# Designing a minibinder against a Marinobacter PepSY domain-containing protein

The target was a PepSY domain-containing protein from the bacterium Marinobacter, and the binder was a 69-residue helical minibinder. The structures here are modelled, and whether an edit helped or hurt binding is likewise a computed judgement, based on how a structure prediction model rated the interface; nothing was measured.

Target sequence: MKTLTALGLIAGITAAPLAMADARLDDAKRAVALGTDYGMVEFRSIEFDDDHQDDVEIEGWLDDQWYVELEFDDNGNIERENRSRYDRERFGLSADAVLDYLDAAGREGMVWFDEFEISSRGNITVEGDDDRDQELEIDFRSDSLEPVRVERDD

Starting design: MTPEERAALAAKFNAMRDRIPPDEYLEVLMNVHELGFTRPQRKLFKLLLKPRYKKAQAEEEARRRGGLQ

Structure prediction before any mutation:
Amino acid sequence: MKTLTALGLIAGITAAPLAMADARLDDAKRAVALGTDYGMVEFRSIEFDDDHQDDVEIEGWLDDQWYVELEFDDNGNIERENRSRYDRERFGLSADAVLDYLDAAGREGMVWFDEFEISSRGNITVEGDDDRDQELEIDFRSDSLEPVRVERDD
Amino acid sequence: MTPEERAALAAKFNAMRDRIPPDEYLEVLMNVHELGFTRPQRKLFKLLLKPRYKKAQAEEEARRRGGLQ
């Protein structure tokens, strides 16, 4: 009879709170990588996986005028893809720029990332929650990493 | 929000949506943050407008496939 000596490690698993906080920033960055791996060159919007298991949704442009909407499952496979022609000037951010705004939001206290968006006027919003589970909305202009507004909502 | 409050808000958003020309749906969806909505209001507005956008896209694609104007 083989004993389950490896299950003795269960008593040492106390990392659940720490794993949640750290994994959320890493999950947000992983979502950007999913879009880049698909071929997205300009990001407009990302809805990050939340605590309630919604899929990651990414919107932006390929290296042409095609605007794409992507939905990824937990394994990083595409569940849904919609392409549309966009005949106006595109206004998305590079992957590196998006990562910089996610880092800037983290410096403002965001630990749970819900959404990133940029408007055609260059107004950027990062939404999420801080370490006290207070809703946090951070606004930027596309030419600066300094927030123009930080709102907290209980 | 209560179901009654959500229904009233949805009626307002449907009226706003009905005033948007179909060739503007995508641009409106891309700029929802410019409309001064709260976060739950933005999500509801997107939910109501996206089907109209997808219908307009499907109708345009049908015209192209059929060779119609």
């Amino acid at each position: 009879m083989k004993t389950l000596t490896a299950l003795g490690l269960i008593a040492g698993i106390t990392a659940a709170p720490l794993a949640m906080a750290d994994a959320r920033l890493d999950d947000a960055k992983r979502a950007v990588a999913l879009g880049t791996d698909y071929g997205m060159v300009e990001f407009r919007s990302i809805e990050f996986d939340d605590d309630h298991q919604d899929d990651v949704e990414i919107e932006g442009w390929l290296d042409d005028q095609w605007y794409v909407e992507l939905e990824f499952d937990d394994n990083g496979n595409i569940e849904r893809e919609n392409r549309s022609r966009y005949d106006r000037e595109r206004f998305g951010l590079s992957a590196d720029a998006v990562l910089d705004y996610l880092d800037a939001a983290g410096r403002e206290g965001m630990v749970w990332f819900d959404e990133f968006e940029i408007s055609s006027r260059g107004n950027i919003t990062v939404e999420g929650d801080d370490d006290r589970d207070q809703e946090l909305e951070i606004d930027f202009r596309s030419d600066s990493l300094e927030p123009v507004r930080v709102e907290r909502d209980d | 929000m209560t179901p009654e409050e959500r229904a009233a808000l949805a009626a307002k958003f449907n009226a706003m949506r009905d005033r948007i020309p179909p060739d503007e749906y995508l641009e409106v969806l891309m700029n929802v943050h410019e409309l001064g909505f709260t976060r739950p209001q933005r999500k509801l507005f997107k939910l109501l407008l996206k089907p109209r956008y997808k219908k307009a896209q499907a109708e345009e694609e049908a015209r192209r496939r059929g060779g119609l104007q």

The starting design laid two of its helices across a strand-rich face of the target. Helix 2 sat over a mostly aromatic patch. There, the binder's Leu26 and Met30 met the target's Tyr67 and Tyr86, and Met30 also reached Arg44, Trp61 and Phe91. Further along the helix, Asn31 hydrogen-bonded to Ser120, His33 met Glu117 and Thr125, and Glu34 hydrogen-bonded to Ser119 and Asn123. Helix 3 brought a row of basic residues (Arg39, Arg42, Lys43, Lys46 and Lys50) to the target's many acidic side chains, including Glu47, Glu59, Asp114, Glu115 and Glu127.

All substitutions below are in the binder. Each trial was compared with the current lead, which at first was the starting design.

## Trial 1: R39Y + K50G

Both substitutions fell on helix 3. Arg39 formed salt bridges with the target's Asp114, Glu127 and Glu135, while Lys50 formed one with Glu59.

The thing to know about R39Y + K50G is that it was predicted to weaken the interaction with the target. The starting design stayed the current lead. Tyr39 kept only a hydrogen bond to Glu47, and Gly50 had no steady contact. Arg42 also lost its salt bridge with Glu137. The likely reason is the loss of two positive charges facing an acidic surface, though the trial could not separate the two edits.

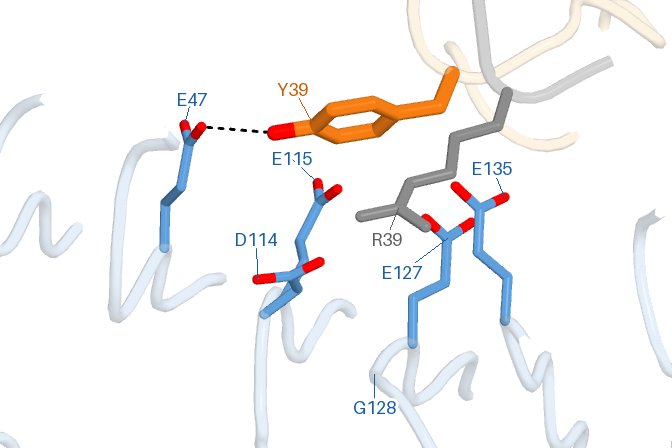
Close-up of R39Y near the target's Glu47, Asp114, Glu127 and Glu135, with the old side chain in gray, the new one in orange and target residues in blue. Dashes in these pictures mark polar contacts in a single prediction; a bond that most other predictions lack is treated as absent in the text.

## Trial 2: E27P

Glu27, on helix 2, hydrogen-bonded to the target's Tyr86 and both lay against Arg88 and formed a salt bridge with it.

Benchmarked against the current lead, the E27P variant was predicted to rank higher for binding, and it became the new lead. Pro27 still rested on Arg88 but gave up the salt bridge and the hydrogen bond. Elsewhere, Gln57 gained a hydrogen bond to the backbone of the target's Arg83, while Lys46 lost a salt bridge with Glu117. These contacts do not explain the gain, since the substitution removed more at its own position than it added.

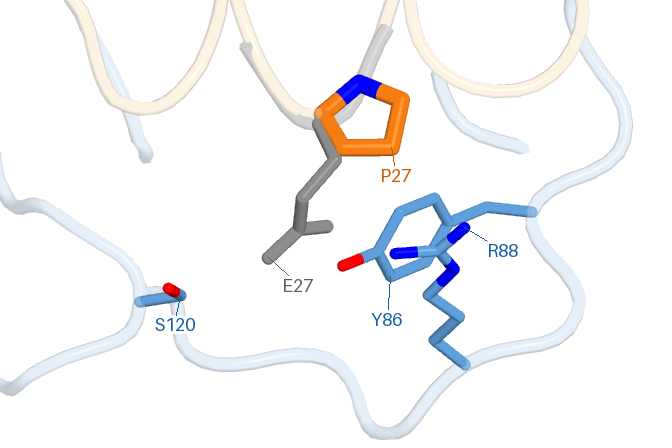
Close-up of E27P beside the target's Tyr86, Arg88 and Ser120.

## Trial 3: E34Y

Glu34, on helix 2, hydrogen-bonded to the target's Ser119 and Asn123. It also lay against Ser119 and Arg121, and in the current lead it formed a salt bridge with Arg121.

In the model, E34Y rendered the binder far less sticky toward the target, so the E27P design remained the lead. The placement of Tyr34 was too uncertain to read contacts from. A plausible reason is charge: tyrosine is normally neutral and could not replace glutamate's salt bridge with Arg121.

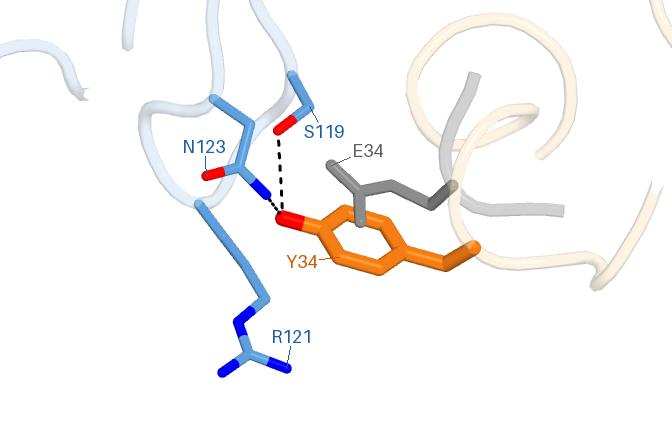
Close-up of E34Y by the target's Ser119, Arg121 and Asn123.

## Trial 4: H33Q

His33, on helix 2, hydrogen-bonded to the target's Glu117 and Glu127 and made close contact with Glu117 and Thr125.

The thing to know about H33Q is that it was predicted to leave the interaction with the target about as it was. The lead did not change. Gln33 hydrogen-bonded to Thr125 and to the backbone of Asn123, and it sat against Ser119. Around it, Lys46 and Lys50 picked up salt bridges with acidic residues, while Lys54 lost one with Glu69 and Gln57 lost its bond to the Arg83 backbone. The even result probably reflects one polar, hydrogen-bonding side chain standing in for another.

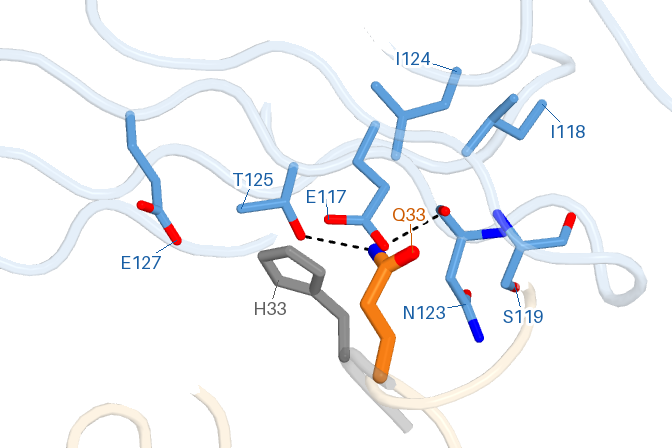
Close-up of H33Q among the target's Glu117, Ser119, Asn123, Thr125 and Glu127.

## Trial 5: R42F

Arg42, on helix 3, formed salt bridges with the target's Glu127 and Glu137.

Benchmarked against the current lead, the R42F variant was predicted to rank far lower for binding, and the lead was kept. No reliable position emerged for Phe42, so its new contacts are unknown. Phenylalanine carries no charge, and the likely cost was losing the positive partner for those two glutamates.

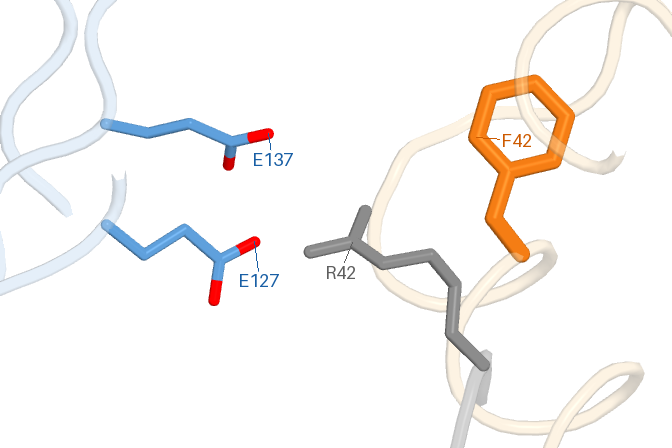
Close-up of R42F facing the target's Glu127 and Glu137.

## Trial 6: Y53G

Tyr53, on helix 3, hydrogen-bonded to the target's Glu69 and Ser84.

By prediction, Y53G rendered the binder less sticky toward the target, and the lead stayed in place. Gly53 made no steady contact. Nearby, Gln57 lost hydrogen bonds to Asn82 and to the Arg83 backbone, although Lys46 and Lys50 gained salt bridges with Glu117, Glu57 and Glu59. Glycine has no side chain with which to hydrogen-bond, which probably accounts for at least part of the drop.

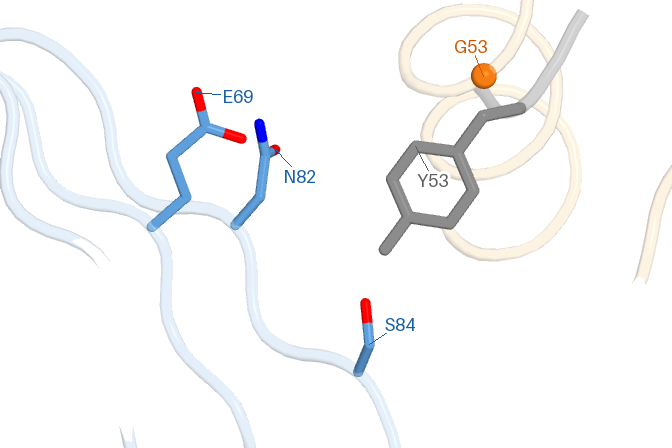
Close-up of Y53G near the target's Glu69, Asn82 and Ser84.

## Trial 7: M30I

Met30, on helix 2, sat against the target's Arg44, Trp61, Tyr67, Tyr86 and Phe91. Its backbone also hydrogen-bonded to Arg44.

The thing to know about M30I is that it was predicted to weaken the interaction with the target by a large margin. The lead was unchanged. The model gave no trustworthy placement for Ile30. Isoleucine is hydrophobic too, so greasiness alone seems not to have been enough. Its shape, branched and stiffer than methionine's, may have suited the patch poorly.

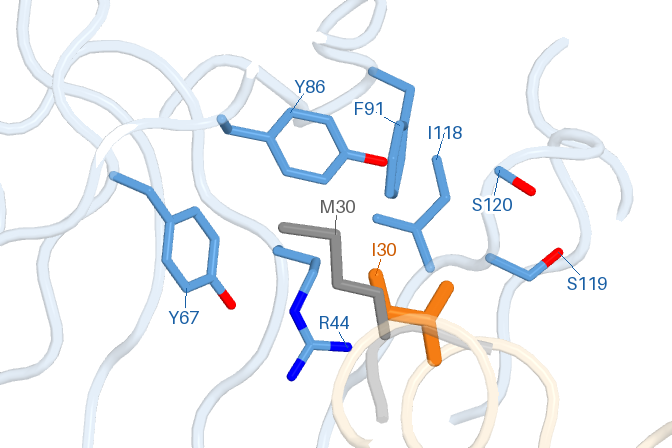
Close-up of M30I at the target's Arg44, Tyr67, Tyr86 and Phe91.

## Trial 8: E24V + M30E

Both positions lie on helix 2. Glu24 formed a salt bridge with the target's Arg88, and Met30 covered the patch of Arg44, Trp61, Tyr67, Tyr86 and Phe91.

Benchmarked against the current lead, the E24V + M30E variant was predicted to rank far lower for binding, and the lead held. Neither new side chain could be placed with confidence. The pair removed a negative charge opposite Arg88 and put one into a largely aromatic patch, and either change could plausibly hurt. Their shares cannot be told apart.

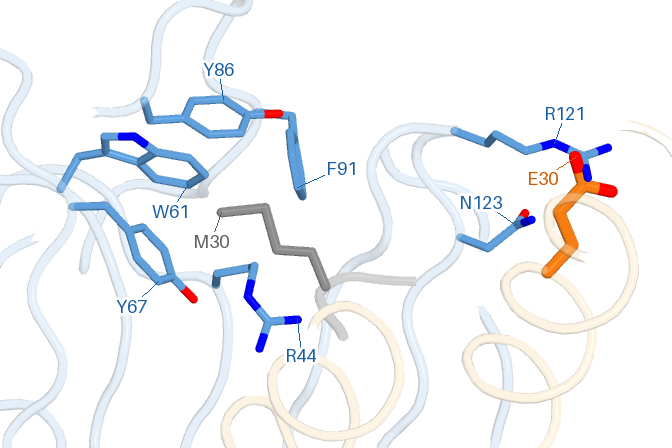
Close-up of M30E, laid onto the earlier design's pose, by the target's Arg44, Trp61, Tyr67, Tyr86 and Phe91.

## Trial 9: M30R + R42E

This trial touched both helices. Met30 covered the same patch as before, and Arg42 held its salt bridges with the target's Glu127 and Glu137.

In the model, M30R + R42E rendered the binder much less sticky toward the target, and the lead stayed as it was. Again, neither new residue had a dependable position. Glu42 would bring a negative charge toward two glutamates, so repulsion is a reasonable inference. How much Arg30 contributed remains open.

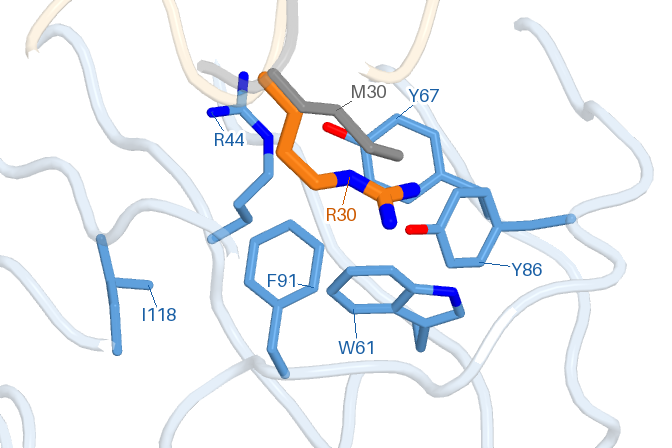
Close-up of M30R, laid onto the earlier design's pose, by the target's Arg44, Trp61, Tyr67, Tyr86 and Phe91.

## Trial 10: M30E + Q57T

Met30 was again in contact with its five-residue patch. Gln57, on helix 3, hydrogen-bonded to the target's Asn82 and Ser84 and to the backbone of Arg83.

The thing to know about M30E + Q57T is that it was predicted to weaken the interaction with the target severely. The lead did not move. Here the new contacts could be read. Glu30 kept the backbone hydrogen bond to Arg44, added one to Tyr86 and touched Phe91 and Ser120, but no longer covered Trp61 or Tyr67. Thr57 had no steady contact. Leu26 also came away from Tyr67, and Glu24 lost its salt bridge with Arg88. Swapping a hydrophobic side chain for a charged one probably suited the aromatic patch badly, but the share due to Q57T is unknown.

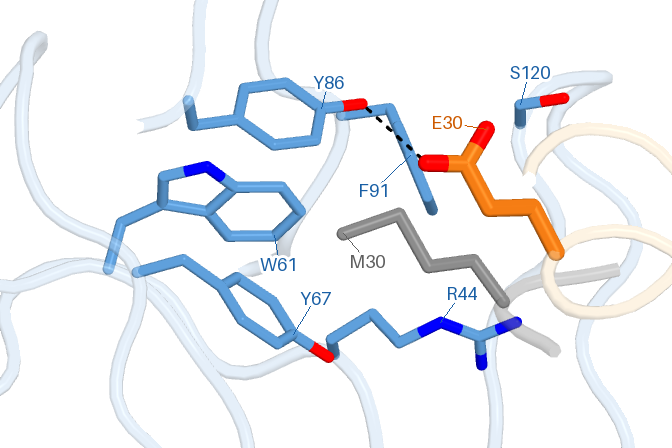
Close-up of M30E near the target's Arg44, Trp61, Tyr67, Tyr86, Phe91 and Ser120.

## Trial 11: N31S

Asn31, on helix 2, hydrogen-bonded to both the side chain and the backbone of the target's Ser120.

Benchmarked against the current lead, the N31S variant was predicted to rank lower for binding, so the lead was retained. Ser31 made no steady contact. The Met30 backbone lost its hydrogen bond to Arg44, and Tyr53 lost its bond to Ser84. New salt bridges from Lys43, Lys46 and Lys50 did not make up the difference. Serine is shorter than asparagine and probably could not reach Ser120.

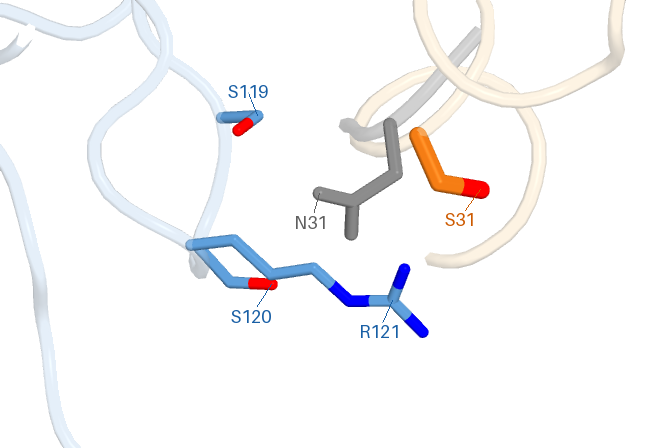
Close-up of N31S beside the target's Ser119, Ser120 and Arg121.

## Trial 12: M30F + E34Q

Both substitutions were on helix 2. Met30 covered its usual patch, while Glu34 hydrogen-bonded to the target's Ser119 and Asn123 and formed a salt bridge with Arg121.

By prediction, M30F + E34Q rendered the binder far less sticky toward the target, and the lead survived. The model was unsure where either new side chain sat. Glutamine is close to glutamate in size but lacks its charge, so a lost salt bridge with Arg121 may have contributed. The effect of Phe30 cannot be isolated.

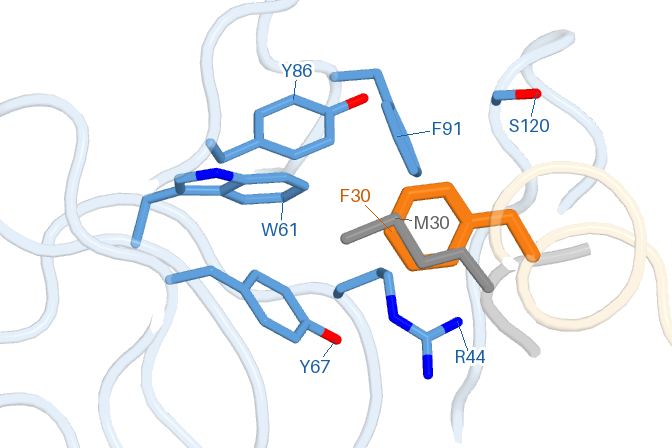
Close-up of M30F at the target's Arg44, Trp61, Tyr67, Tyr86 and Phe91.

## Trial 13: N31F

Asn31 still held its two hydrogen bonds to the target's Ser120, one to the side chain and one to the backbone.

The thing to know about N31F is that it was predicted to weaken the interaction with the target. The lead stayed put. Phe31 lay against Arg121 instead. The Met30 backbone exchanged its bond to Arg44 for one to the backbone of Ser120, and Tyr53 lost its hydrogen bond to Ser84. Phenylalanine's side chain cannot replace asparagine's hydrogen bonds, which is the likeliest reason.

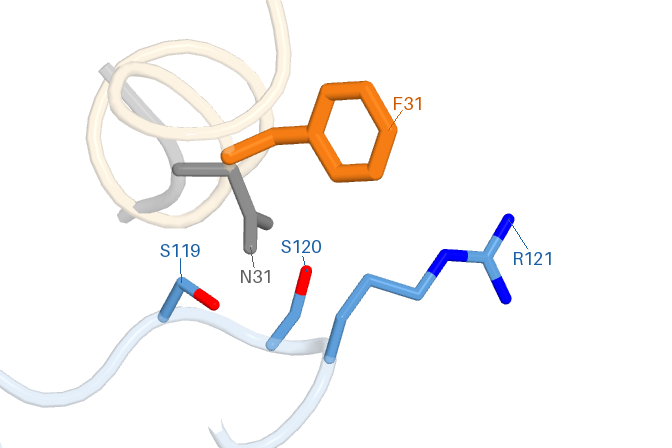
Close-up of N31F beside the target's Ser119, Ser120 and Arg121.

## Trial 14: M30L

Met30 made its familiar contacts with the target's Arg44, Trp61, Tyr67, Tyr86 and Phe91, along with the backbone hydrogen bond to Arg44.

Benchmarked against the current lead, the M30L variant was predicted to rank lower for binding, and the lead was not replaced. Leu30 kept every one of those contacts. Leu26 even gained contact with Tyr86, while Tyr53 lost its hydrogen bond to Glu69. The contact list does not explain the drop at position 30. A subtler difference in fit is possible but cannot be seen here.

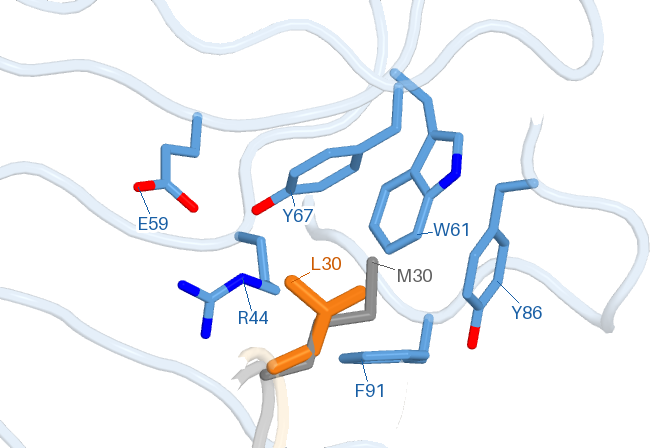
Close-up of M30L among the target's Arg44, Trp61, Tyr67, Tyr86 and Phe91.

## Trial 15: Y53Q

Tyr53, on helix 3, hydrogen-bonded to the target's Glu69 and Ser84.

In the model, Y53Q rendered the binder stickier toward the target, and it became the new lead, now carrying E27P and Y53Q. Gln53 kept the hydrogen bond to Ser84 and gave up the one to Glu69. Arg42 gained a salt bridge with Glu115 and Lys50 one with Glu59, while Lys54 lost its salt bridge with Glu69. Glutamine is polar enough to keep the Ser84 bond, and the extra salt bridges may have helped, though the contacts explain the gain only in part.

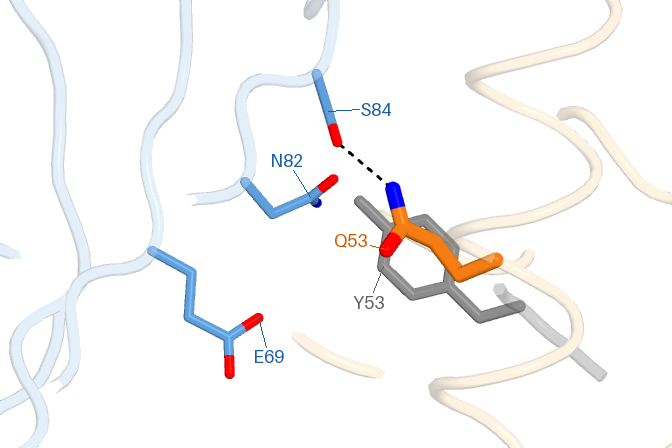
Close-up of Y53Q near the target's Glu69, Asn82 and Ser84.

## Trial 16: L26N

Leu26, on helix 2, nestled against the target's Tyr67 and Tyr86.

The thing to know about L26N is that it was predicted to weaken the interaction with the target drastically. The Y53Q design remained the lead. Asn26 had no well-defined placement. Asparagine is polar, and it was probably a poor replacement for a hydrophobic side chain between two tyrosines.

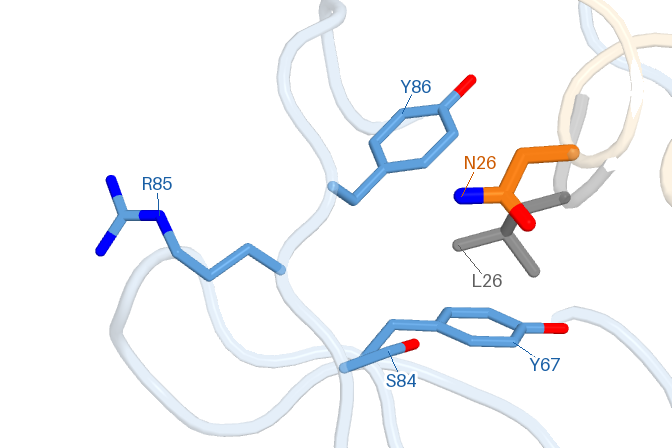
Close-up of L26N by the target's Tyr67, Ser84, Arg85 and Tyr86.

## Trial 17: V32H + K54Q

Val32, on helix 2, had no steady contact with the target. Lys54, on helix 3, sat near the target's Arg80, a residue of like charge.

Benchmarked against the current lead, the V32H + K54Q variant was predicted to rank lower for binding, and the lead was kept. His32 only grazed Glu117, and Gln54 only grazed Asn82. His33 lost its hydrogen bond to Glu117, and Arg39 lost a salt bridge with Asp50. Those losses may have mattered, but the trial does not show which substitution was responsible. Removing the like charge near Arg80 brought no visible benefit in this pairing.

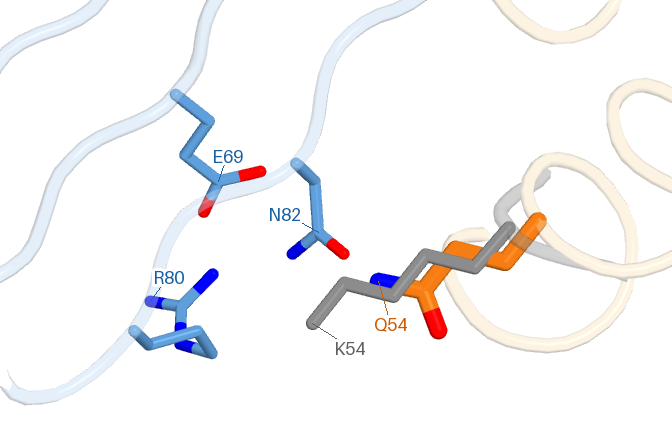
Close-up of K54Q near the target's Glu69, Arg80 and Asn82.

## Trial 18: D23E

Asp23, near the start of helix 2, made only glancing contact with the target's Arg88.

By prediction, D23E rendered the binder neither noticeably more nor less sticky toward the target, and the lead stood. Glu23 made the same slight contact with Arg88. The two residues share a negative charge and differ little in size, so a near-even result is unsurprising.

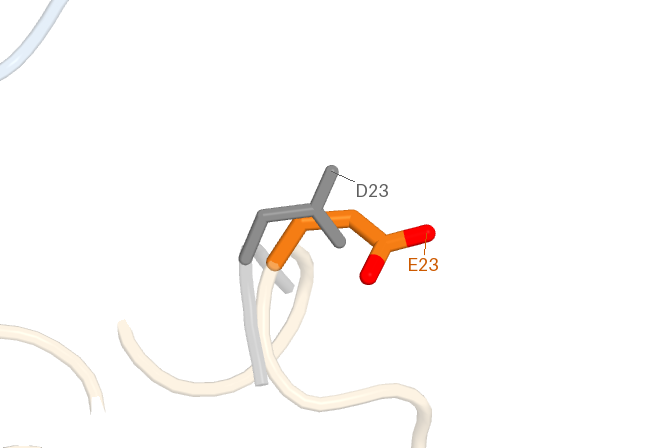
Close-up of D23E, with no target residue near enough to be drawn.

## Trial 19: R17M + K54R

Arg17, on helix 1, had no steady contact with the target. Lys54, on helix 3, was still close to the like-charged Arg80.

The thing to know about R17M + K54R is that it was predicted to strengthen the interaction with the target, and the pair was carried into the lead. Met17 made no steady contact either. Arg54 formed a salt bridge with Glu69 and lay along Arg80 and Asn82, despite the like charge of Arg80. Lys50 added a salt bridge with Glu57, while Leu26 lost contact with Tyr86. The contacts point to Arg54 as the likelier source of the gain, but the two edits were never tried apart.

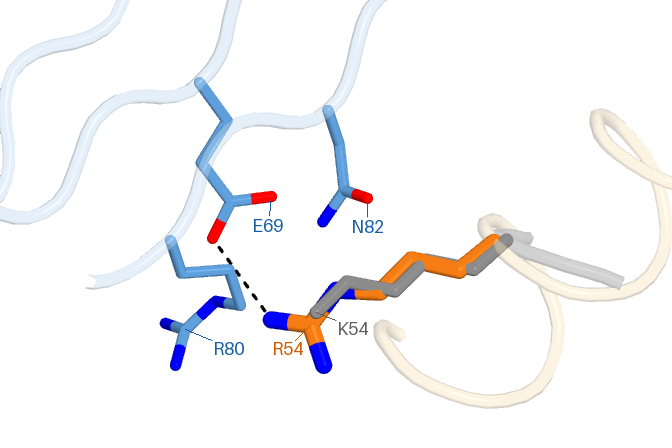
Close-up of K54R with the target's Glu69, Arg80 and Asn82.

## The final design

The last lead was the overall best. It carried R17M, E27P, Y53Q and K54R, and was predicted to bind far better than the starting design, with a confidently modelled interface.

Final design: MTPEERAALAAKFNAMMDRIPPDEYLPVLMNVHELGFTRPQRKLFKLLLKPRQRKAQAEEEARRRGGLQ

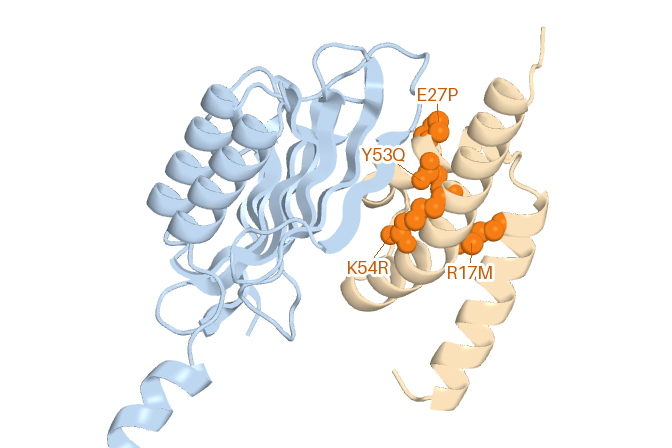
The whole final complex, with the target in pale blue, the binder in pale orange and the side chains that differ from the start as orange spheres.

## What this target wants from a binder

The predictions favored a hydrophobic anchor on helix 2. Methionine at position 30 was preferred over every replacement tried, even leucine with the same contacts, and Leu26 did not tolerate a polar asparagine. Beside them, position 31 called for a side chain that could reach and hydrogen-bond to the target's Ser120, which neither serine nor phenylalanine managed. Position 34 favored the negative charge of glutamate near Arg121, with the glutamine evidence clouded by a second edit. Position 33 accepted either histidine or glutamine.

On helix 3, the predictions favored positive charge against the target's acidic strands. Arg42 was the clearest case, while the support for Arg39 and Lys50 came from one joint trial. Arginine at position 54 looked useful for reaching Glu69, although it was tested only alongside R17M. At position 53, glutamine was favored over tyrosine, and tyrosine over glycine. Proline at position 27 was also favored, for reasons the contacts do not reveal.

The patterns to avoid were polar or charged side chains against the aromatic patch, lost positive charge opposite the glutamates, and side chains too short or too greasy to hydrogen-bond to Ser120.